The surface covered by this nanobody consisted of a β-strand, the loop leading into it and a neighbouring helical stretch of Na+/H+ antiporter subunit E. The binder's CDR2 ran alongside the strand, and its CDR3 lay against the helical part. Nothing was measured at the bench: all structures and effects on binding were predicted by a model.

Target sequence: MLHPAALVRLSLRFIAHCVLSGMATARIILRHRPARAGLVRLRTAPMSETGAAVLAALVSLTPGSSVIDIDPERREMLVHLLDLDSADATVAGIRRDFEPDVAALFPAGGRR

Starting nanobody: QVQLVESGGGLVQPGGSLRLSCAASGFTIDDHYMTWVRQAPGKGPEWIAVIDKDVEVLRTDSTKGRFTISRDNAKNTLYLQMTSLKPEDTALYYCAKREGLSLSLPLDYRGPGTQVTVSS

Predicted starting complex, target first:
């Protein structure tokens, strides 16, 4: 079921994550410390293929992260992070701020 | 008593593959964050991968996507699949229990490790 409130909420959360991730990335550059880049594979909530693509786009547009692969059948998403020190925050942000609204906007397998 | 025992290391030629195993006892690996760490001679510890029930985290700056972490909950065993091994991968590999995904969190417990040597 699509709701305008979910779209607005998702957009605002996306902007906030872009700002916070941008600041975190800038801190890495300014501190000149070696970044420990890596991959995060996580299982996503059920959603349509379009929903998975939208979630991947939201994550990829956030500074410091890029979705490399999506497997909607296995409900998996592979994310590249510039600095794995932010992995907890990134996974929590996906789980809390993006995934529920994207799944609500693009439900899996439903004729409804 | 918590124990972690690694196995599967050895001497392998460059380009080869190894599968490391970490048998856990005293706790259930599915309920915790588990990690693989390696330490080459003269270097500090370098963690490789972290896994829990929903998330896998793999380091790529040094491993270039050649390593995969997995687990078998029925055997309470953690695995590290290594492919396209290079001499730079020569290190002591050990598994550990972590509190979270972040590299900055302390390790709860680690195993004694298994030696991997990649040499022609």
């Amino acid at each position: 079921m699509l709701h305008p409130a979910a779209l607005v909420r998702l957009s605002l959360r996306f902007i906030a994550h872009c700002v916070l991730s941008g600041m975190a990335t800038a801190r890495i550059i300014l501190r000149h410390r070696p970044a420990r880049a890596g991959l995060v594979r996580l299982r996503t909530a059920p959603m349509s293929e379009t929903g998975a693509a939208v979630l991947a786009a939201l994550v990829s547009l956030t500074p410091g992260s890029s979705v490399i692969d999506i497997d909607p059948e296995r409900r998996e998403m592979l994310v590249h992070l510039l600095d794995l020190d932010s992995a907890d925050a990134t996974v929590a942000g996906i789980r809390r701020d993006f995934e529920p609204d994207v799944a609500a906007l693009f439900p899996a397998g439903g004729r409804r | 008593q918590v124990q972690l025992v690694e196995s599967g290391g050895g001497l392998v030629q460059p380009g080869g593959s190894l599968r490391l195993s970490c048998a856990a006892s005293g706790f259930t690996i599915d309920d915790h964050y588990m990690t693989w760490v390696r330490q080459a001679p003269g270097k500090g510890p370098e963690w490789i991968a972290v896994i829990d029930k929903d998330v896998e985290v793999l380091r790529t700056d040094s491993t270039k996507g050649r390593f995969t972490i997995s687990r078998d909950n029925a055997k309470n065993t953690l695995y590290l699949q290594m492919t396209s091994l290079k001499p730079e991968d020569t290190a002591l590999y050990y598994c550990a229990k972590r509190e979270g995904l972040s590299l900055s969190l302390p390790l709860d417990y680690r195993g004694p490790g298994t030696q991997v040597t990649v040499s022609s």

Residues are numbered sequentially along each chain, not by an antibody scheme. Each mutant was made from, and compared with, the best design up to that point, called the parent.

## Val57Phe

The CDR2 edit Val57Phe lowered predicted affinity and was dropped. Valine had rested against the target's Val40 and Leu84, bridging strand and helix. The mutant could not be placed reliably on the target, so its contacts were unknown, but an aromatic ring was probably too bulky for that space.

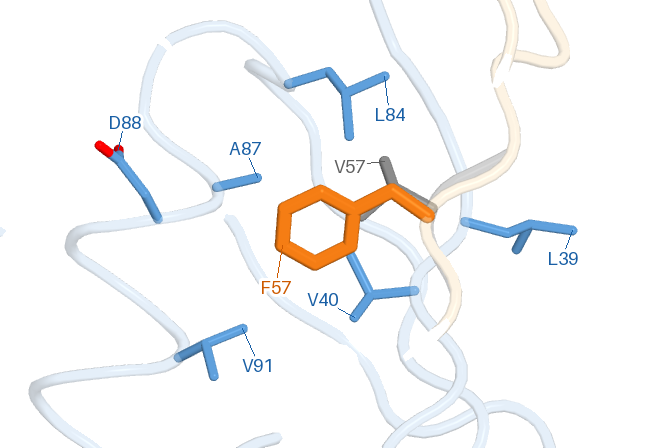
Val57Phe, with the old side chain in gray, the new one in orange, and target residues including Val40 and Leu84 in blue. The close-ups each come from a single predicted structure, whose polar contacts are dashed; a bond that most other predictions lack is treated as absent in the text.

## Glu56Pro

Next door, Glu56Pro ranked lower than the parent. The glutamate had met the target's Arg41 through a main-chain hydrogen bond, packing and a salt bridge. No trustworthy binding mode emerged for the mutant. Proline lacks an amide hydrogen and restricts the backbone, so it plausibly disrupted the pairing of the strands.

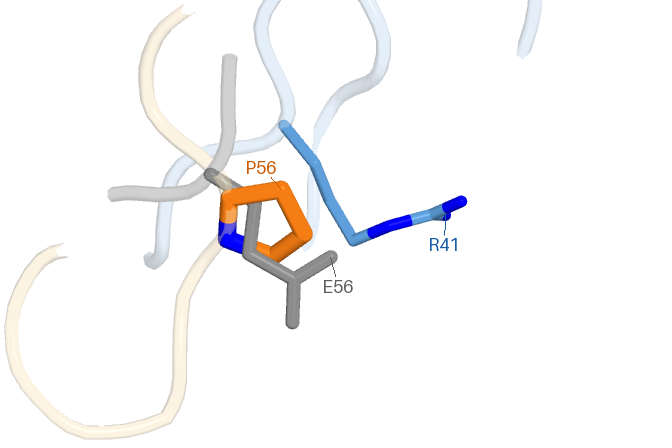
Glu56Pro, laid onto the parent's pose, beside the target's Arg41.

## Leu105Lys

In CDR3, Leu105Lys left predicted affinity about the same, and the starting design remained the parent. Neither leucine nor lysine made a lasting contact with the target, which may explain why exchanging a hydrophobic side chain for a charged one mattered so little here.

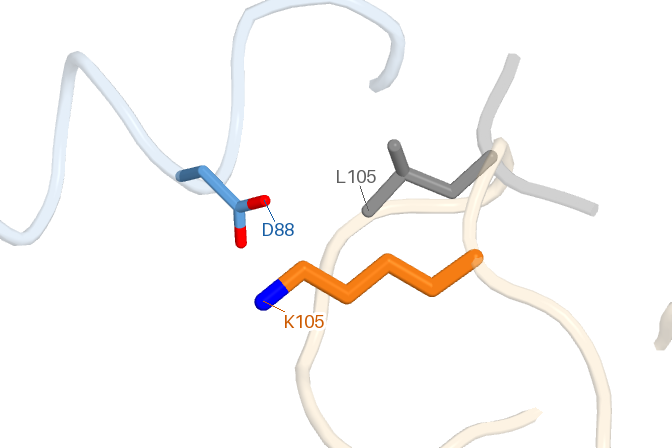
Leu105Lys, shown with the target's Asp88.

## Leu103Pro

The CDR3 mutant Leu103Pro was predicted to bind more tightly and became the parent. Leucine had touched only the target's Leu84, whereas proline also reached Arg36 and Asp85.

Its neighbours gained contacts too. The binder's Leu101 settled against the target's Ala87, while Ser102 leaned on the target's Asp85 and Ser104 hydrogen-bonded to it. A close approach of like charges, between the binder's Arg59 and the target's Arg36, disappeared. The proline ring may have held CDR3 in a shape that suited the helical surface.

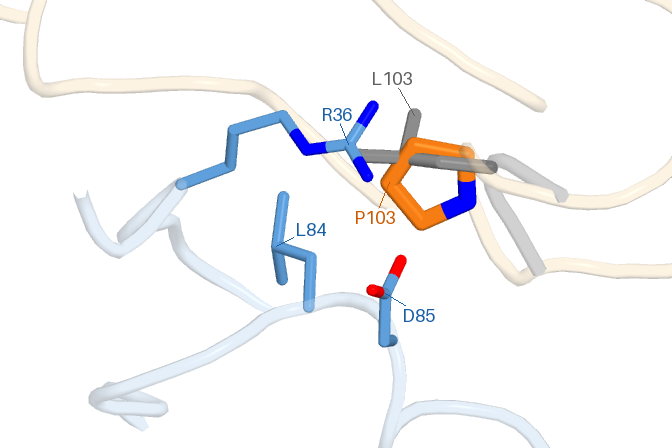
Leu103Pro among the target's Arg36, Leu84 and Asp85.

## Gly100Arg

Predicted affinity was lower with Gly100Arg, also in CDR3, so glycine stayed. It had only grazed the target's Asp88, and arginine formed a salt bridge there, but the binder's Leu101 lost its contact with the target's Ala87. Accommodating the long side chain may have cost the loop more than the charge pair returned.

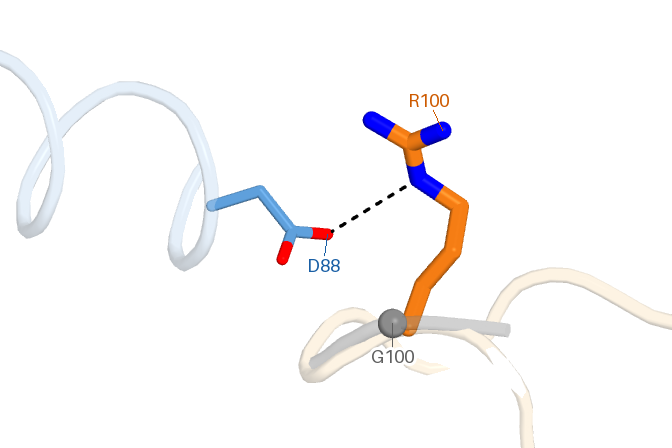
Gly100Arg next to the target's Asp88.

## Ser104His

Further along CDR3, Ser104His ranked about level with the parent and was not kept. Serine had hydrogen-bonded to the target's Arg36 and Asp85, while histidine merely brushed them, and the binder's Leu101 again left the target's Ala87. The unchanged ranking suggested that these particular contacts were dispensable.

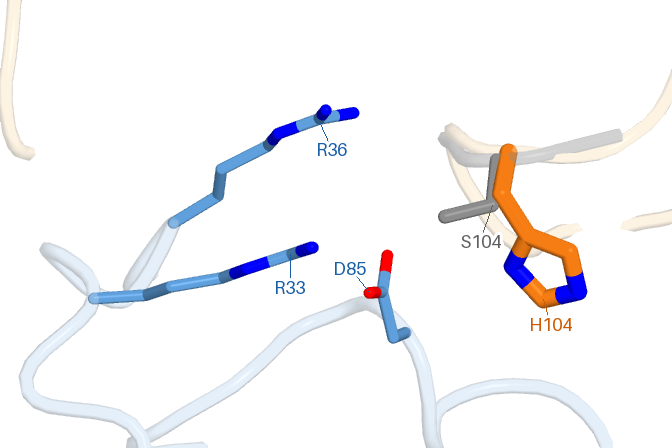
Ser104His with the target's Arg33, Arg36 and Asp85.

## Glu56Gln

Removing a CDR2 charge with Glu56Gln made no appreciable difference to predicted affinity, and the parent was retained. Glutamine gave up the salt bridge to the target's Arg41 but preserved the packing and the main-chain hydrogen bond. Taken with the proline mutant, this suggested that backbone pairing mattered more than charge at this position.

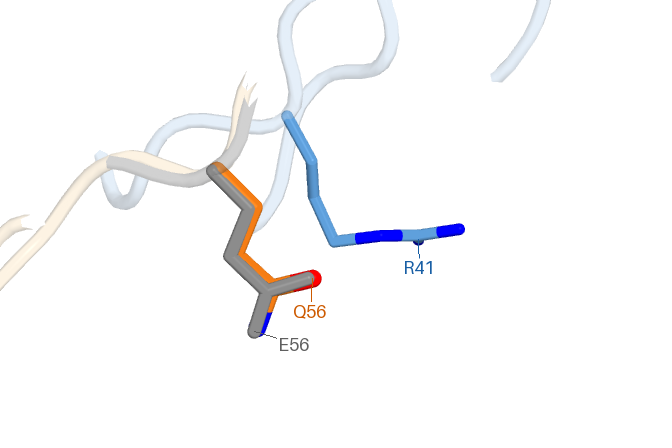
Glu56Gln alongside the target's Arg41.

## Leu105Lys with Pro103 present

Made on the parent carrying Pro103, Leu105Lys ranked higher and was carried forward. Lysine, like leucine, only skimmed the target's Asp88. Elsewhere, the binder's Ser102 gained a hydrogen bond to the backbone of that aspartate, and Ser104 lost its bond to the target's Asp85.

A positive charge could be favorable near these acidic residues. Since the same edit had been neutral in the starting design, its benefit apparently depended on Pro103, perhaps through the way proline positioned the loop.

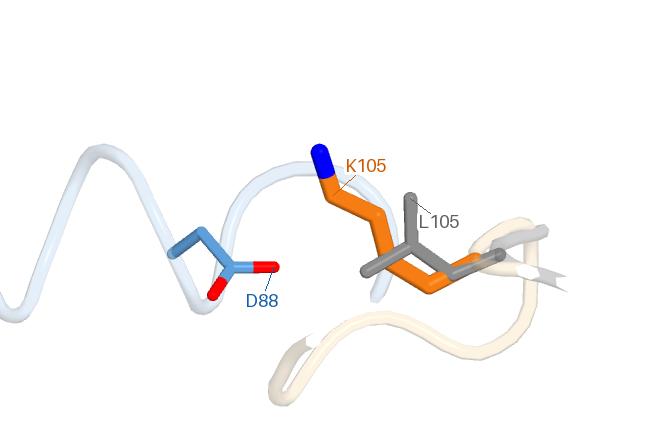
Leu105Lys near the target's Asp88.

## Gly100Tyr

With Gly100Tyr in CDR3, the nanobody was predicted to bind far more weakly, and the edit was discarded. Glycine had sat just within reach of the target's Asp88, but the mutant gave no dependable complex to inspect. A rigid aromatic side chain may have crowded the loop or denied it a conformation open to glycine.

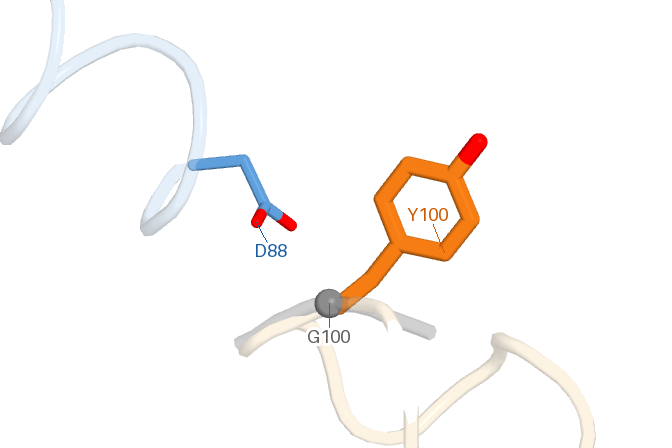
Gly100Tyr, shown with the target's Asp88.

## Ser102Ile

Ser102Ile, in the middle of CDR3, ranked lower and was set aside. Serine had hydrogen-bonded to the backbone of the target's Leu84, Asp85 and Asp88, and to the Asp88 side chain. Isoleucine, having no hydroxyl, simply lay against Ala87 and Asp88.

The binder's Leu101 also lost its main-chain bond to the target's Asp88, and Pro103 came away from the target's Arg36 and Leu84, although the binder's Arg59 now touched Leu84. A small polar side chain seemed to anchor the surrounding loop.

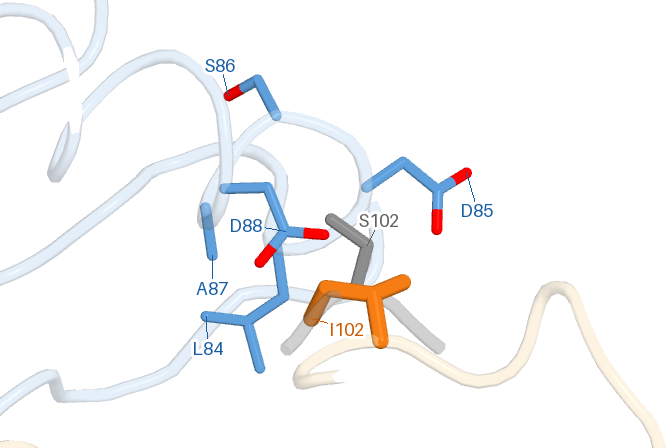
Ser102Ile against the target's stretch from Leu84 to Asp88.

## Asp54Asn

Back in CDR2, Asp54Asn gave lower predicted affinity, so aspartate was retained. Asparagine kept the main-chain hydrogen bond with the target's Arg43 and even added packing against it, so the contacts did not explain the result. One possibility was that a negative charge helped near the target's Arg43 and Arg95.

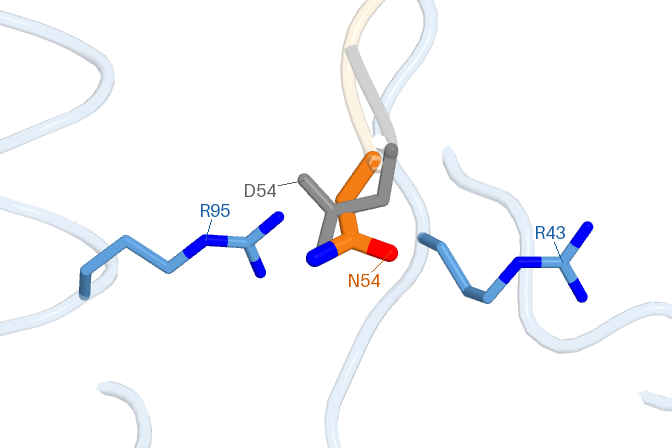
Asp54Asn with the target's Arg43 and Arg95.

## Val57Ile

The CDR2 mutant Val57Ile was predicted to bind more weakly than the parent and went no further. Isoleucine touched the target's Val40 and Leu84 just as valine had. No lost contact accounted for the decline, though a snug site with little room for another carbon would fit both this result and that of phenylalanine.

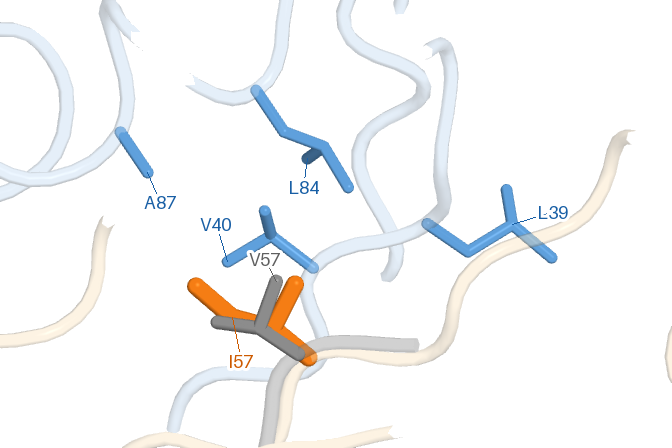
Val57Ile among the target's Leu39, Val40, Leu84 and Ala87.

## Val57Leu

At the same position, Val57Leu ranked far lower, leaving valine in place. Leucine still met the target's Val40 but contacted Ala87 instead of Leu84. The binder's Pro103 lost its hold on the target's Arg36 and Leu84, and the binder's Arg59 again approached the like charge of Arg36.

Leucine and isoleucine are similar in size, so shape probably counted as well as bulk. Isoleucine shares valine's branching at the β-carbon, which suits a strand, whereas leucine branches further out.

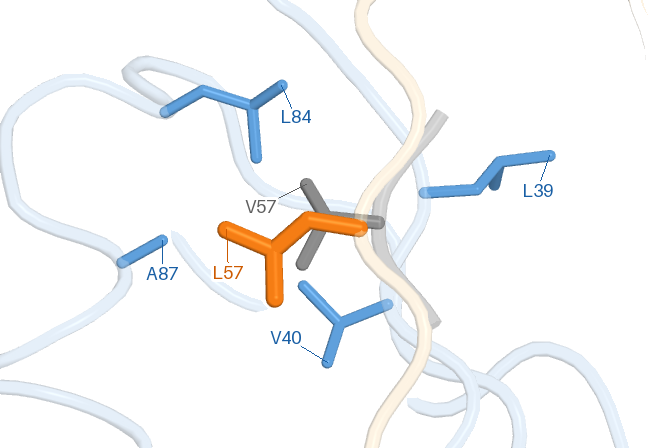
Val57Leu with the target's Leu39, Val40, Leu84 and Ala87.

## Arg98Ser

Predicted affinity was higher with Arg98Ser, near the base of CDR3, and this mutant became the parent. Neither residue engaged the target consistently, so the contacts offered no explanation. Removing a large, charged side chain might have helped indirectly, by letting the loop settle more easily.

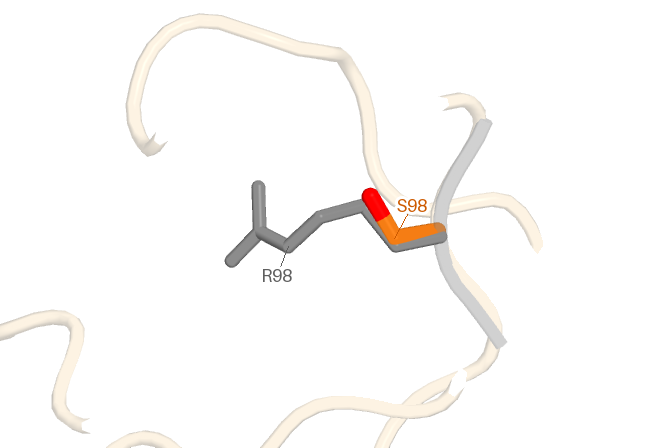
Arg98Ser, with no target residue close enough to be drawn.

## Gly100Lys

The CDR3 mutant Gly100Lys was predicted to bind about as tightly as the parent and was not adopted. Lysine lay against the target's Asp88, which glycine had scarcely reached, but the binder's Ser102 lost its hydrogen bonds to the backbone of the target's Leu84, Asp85 and Asp88. Gain and loss may have cancelled. Lysine's flexibility could explain why it was tolerated better than arginine or tyrosine, although each was tested on a different parent.

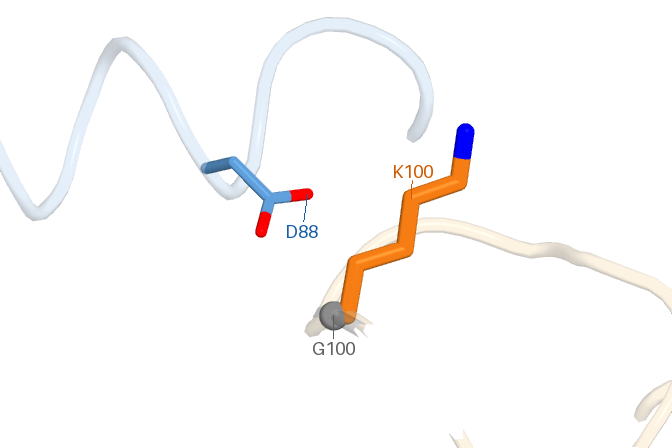
Gly100Lys beside the target's Asp88.

## Val55Met

Val55Met, in CDR2, ranked lower, and the parent stood. Valine had rested on the target's Val91, and methionine kept that contact while extending to Leu42. The contacts alone did not explain the drop, but a flexible side chain may have supported the strand less well than compact, β-branched valine.

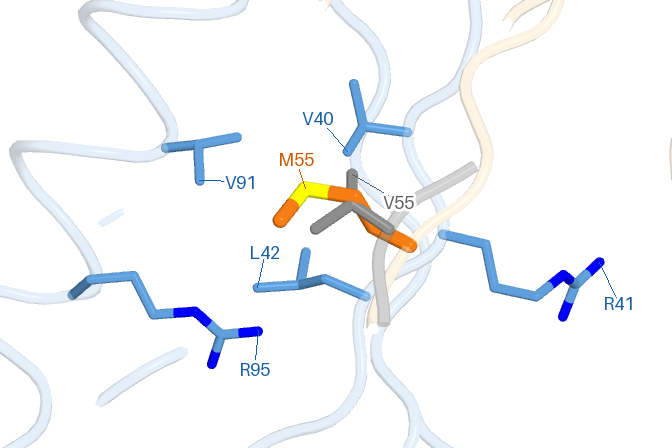
Val55Met among target residues including Leu42, Val91 and Arg95.

## The resulting design

The best design combined Leu103Pro, Leu105Lys and Arg98Ser, all in CDR3. It ranked far higher than the start, and its interface was predicted with moderate confidence.

Final nanobody: QVQLVESGGGLVQPGGSLRLSCAASGFTIDDHYMTWVRQAPGKGPEWIAVIDKDVEVLRTDSTKGRFTISRDNAKNTLYLQMTSLKPEDTALYYCAKSEGLSPSKPLDYRGPGTQVTVSS

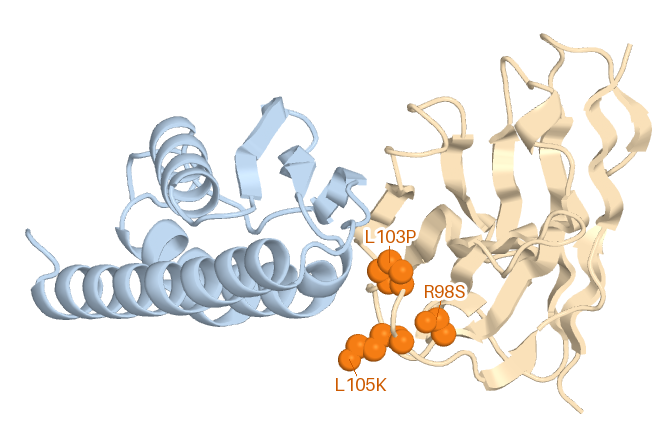
The whole final complex, with the target in pale blue, the binder in pale orange and the side chains that differ from the start as orange spheres.

Along the target's strand and adjoining loop, the predictions favored main-chain pairing, with the binder's Asp54, Glu56, Leu58 and Thr60 bonded to the target's Arg43, Arg41, Leu39 and Ala37, respectively. Binder position 56 accepted glutamine, whereas position 54 preferred aspartate, which formed a salt bridge with the target's Arg95 in the final model. Valine suited binder positions 55 and 57, facing the target's hydrophobic Val91, Val40 and Leu84.

Against the helical stretch, the predictions favored a CDR3 with Leu101 for packing, Ser102 for hydrogen bonding and Pro103 for packing and probably shape, accompanied by Lys105 near the target's Asp88. Serine was preferred to arginine at binder position 98, and nothing tried at 100 improved on glycine. The changes to avoid in the binder were proline at 56, larger side chains at 55 or 57, arginine or tyrosine at 100, and a bulky hydrophobic replacement for Ser102.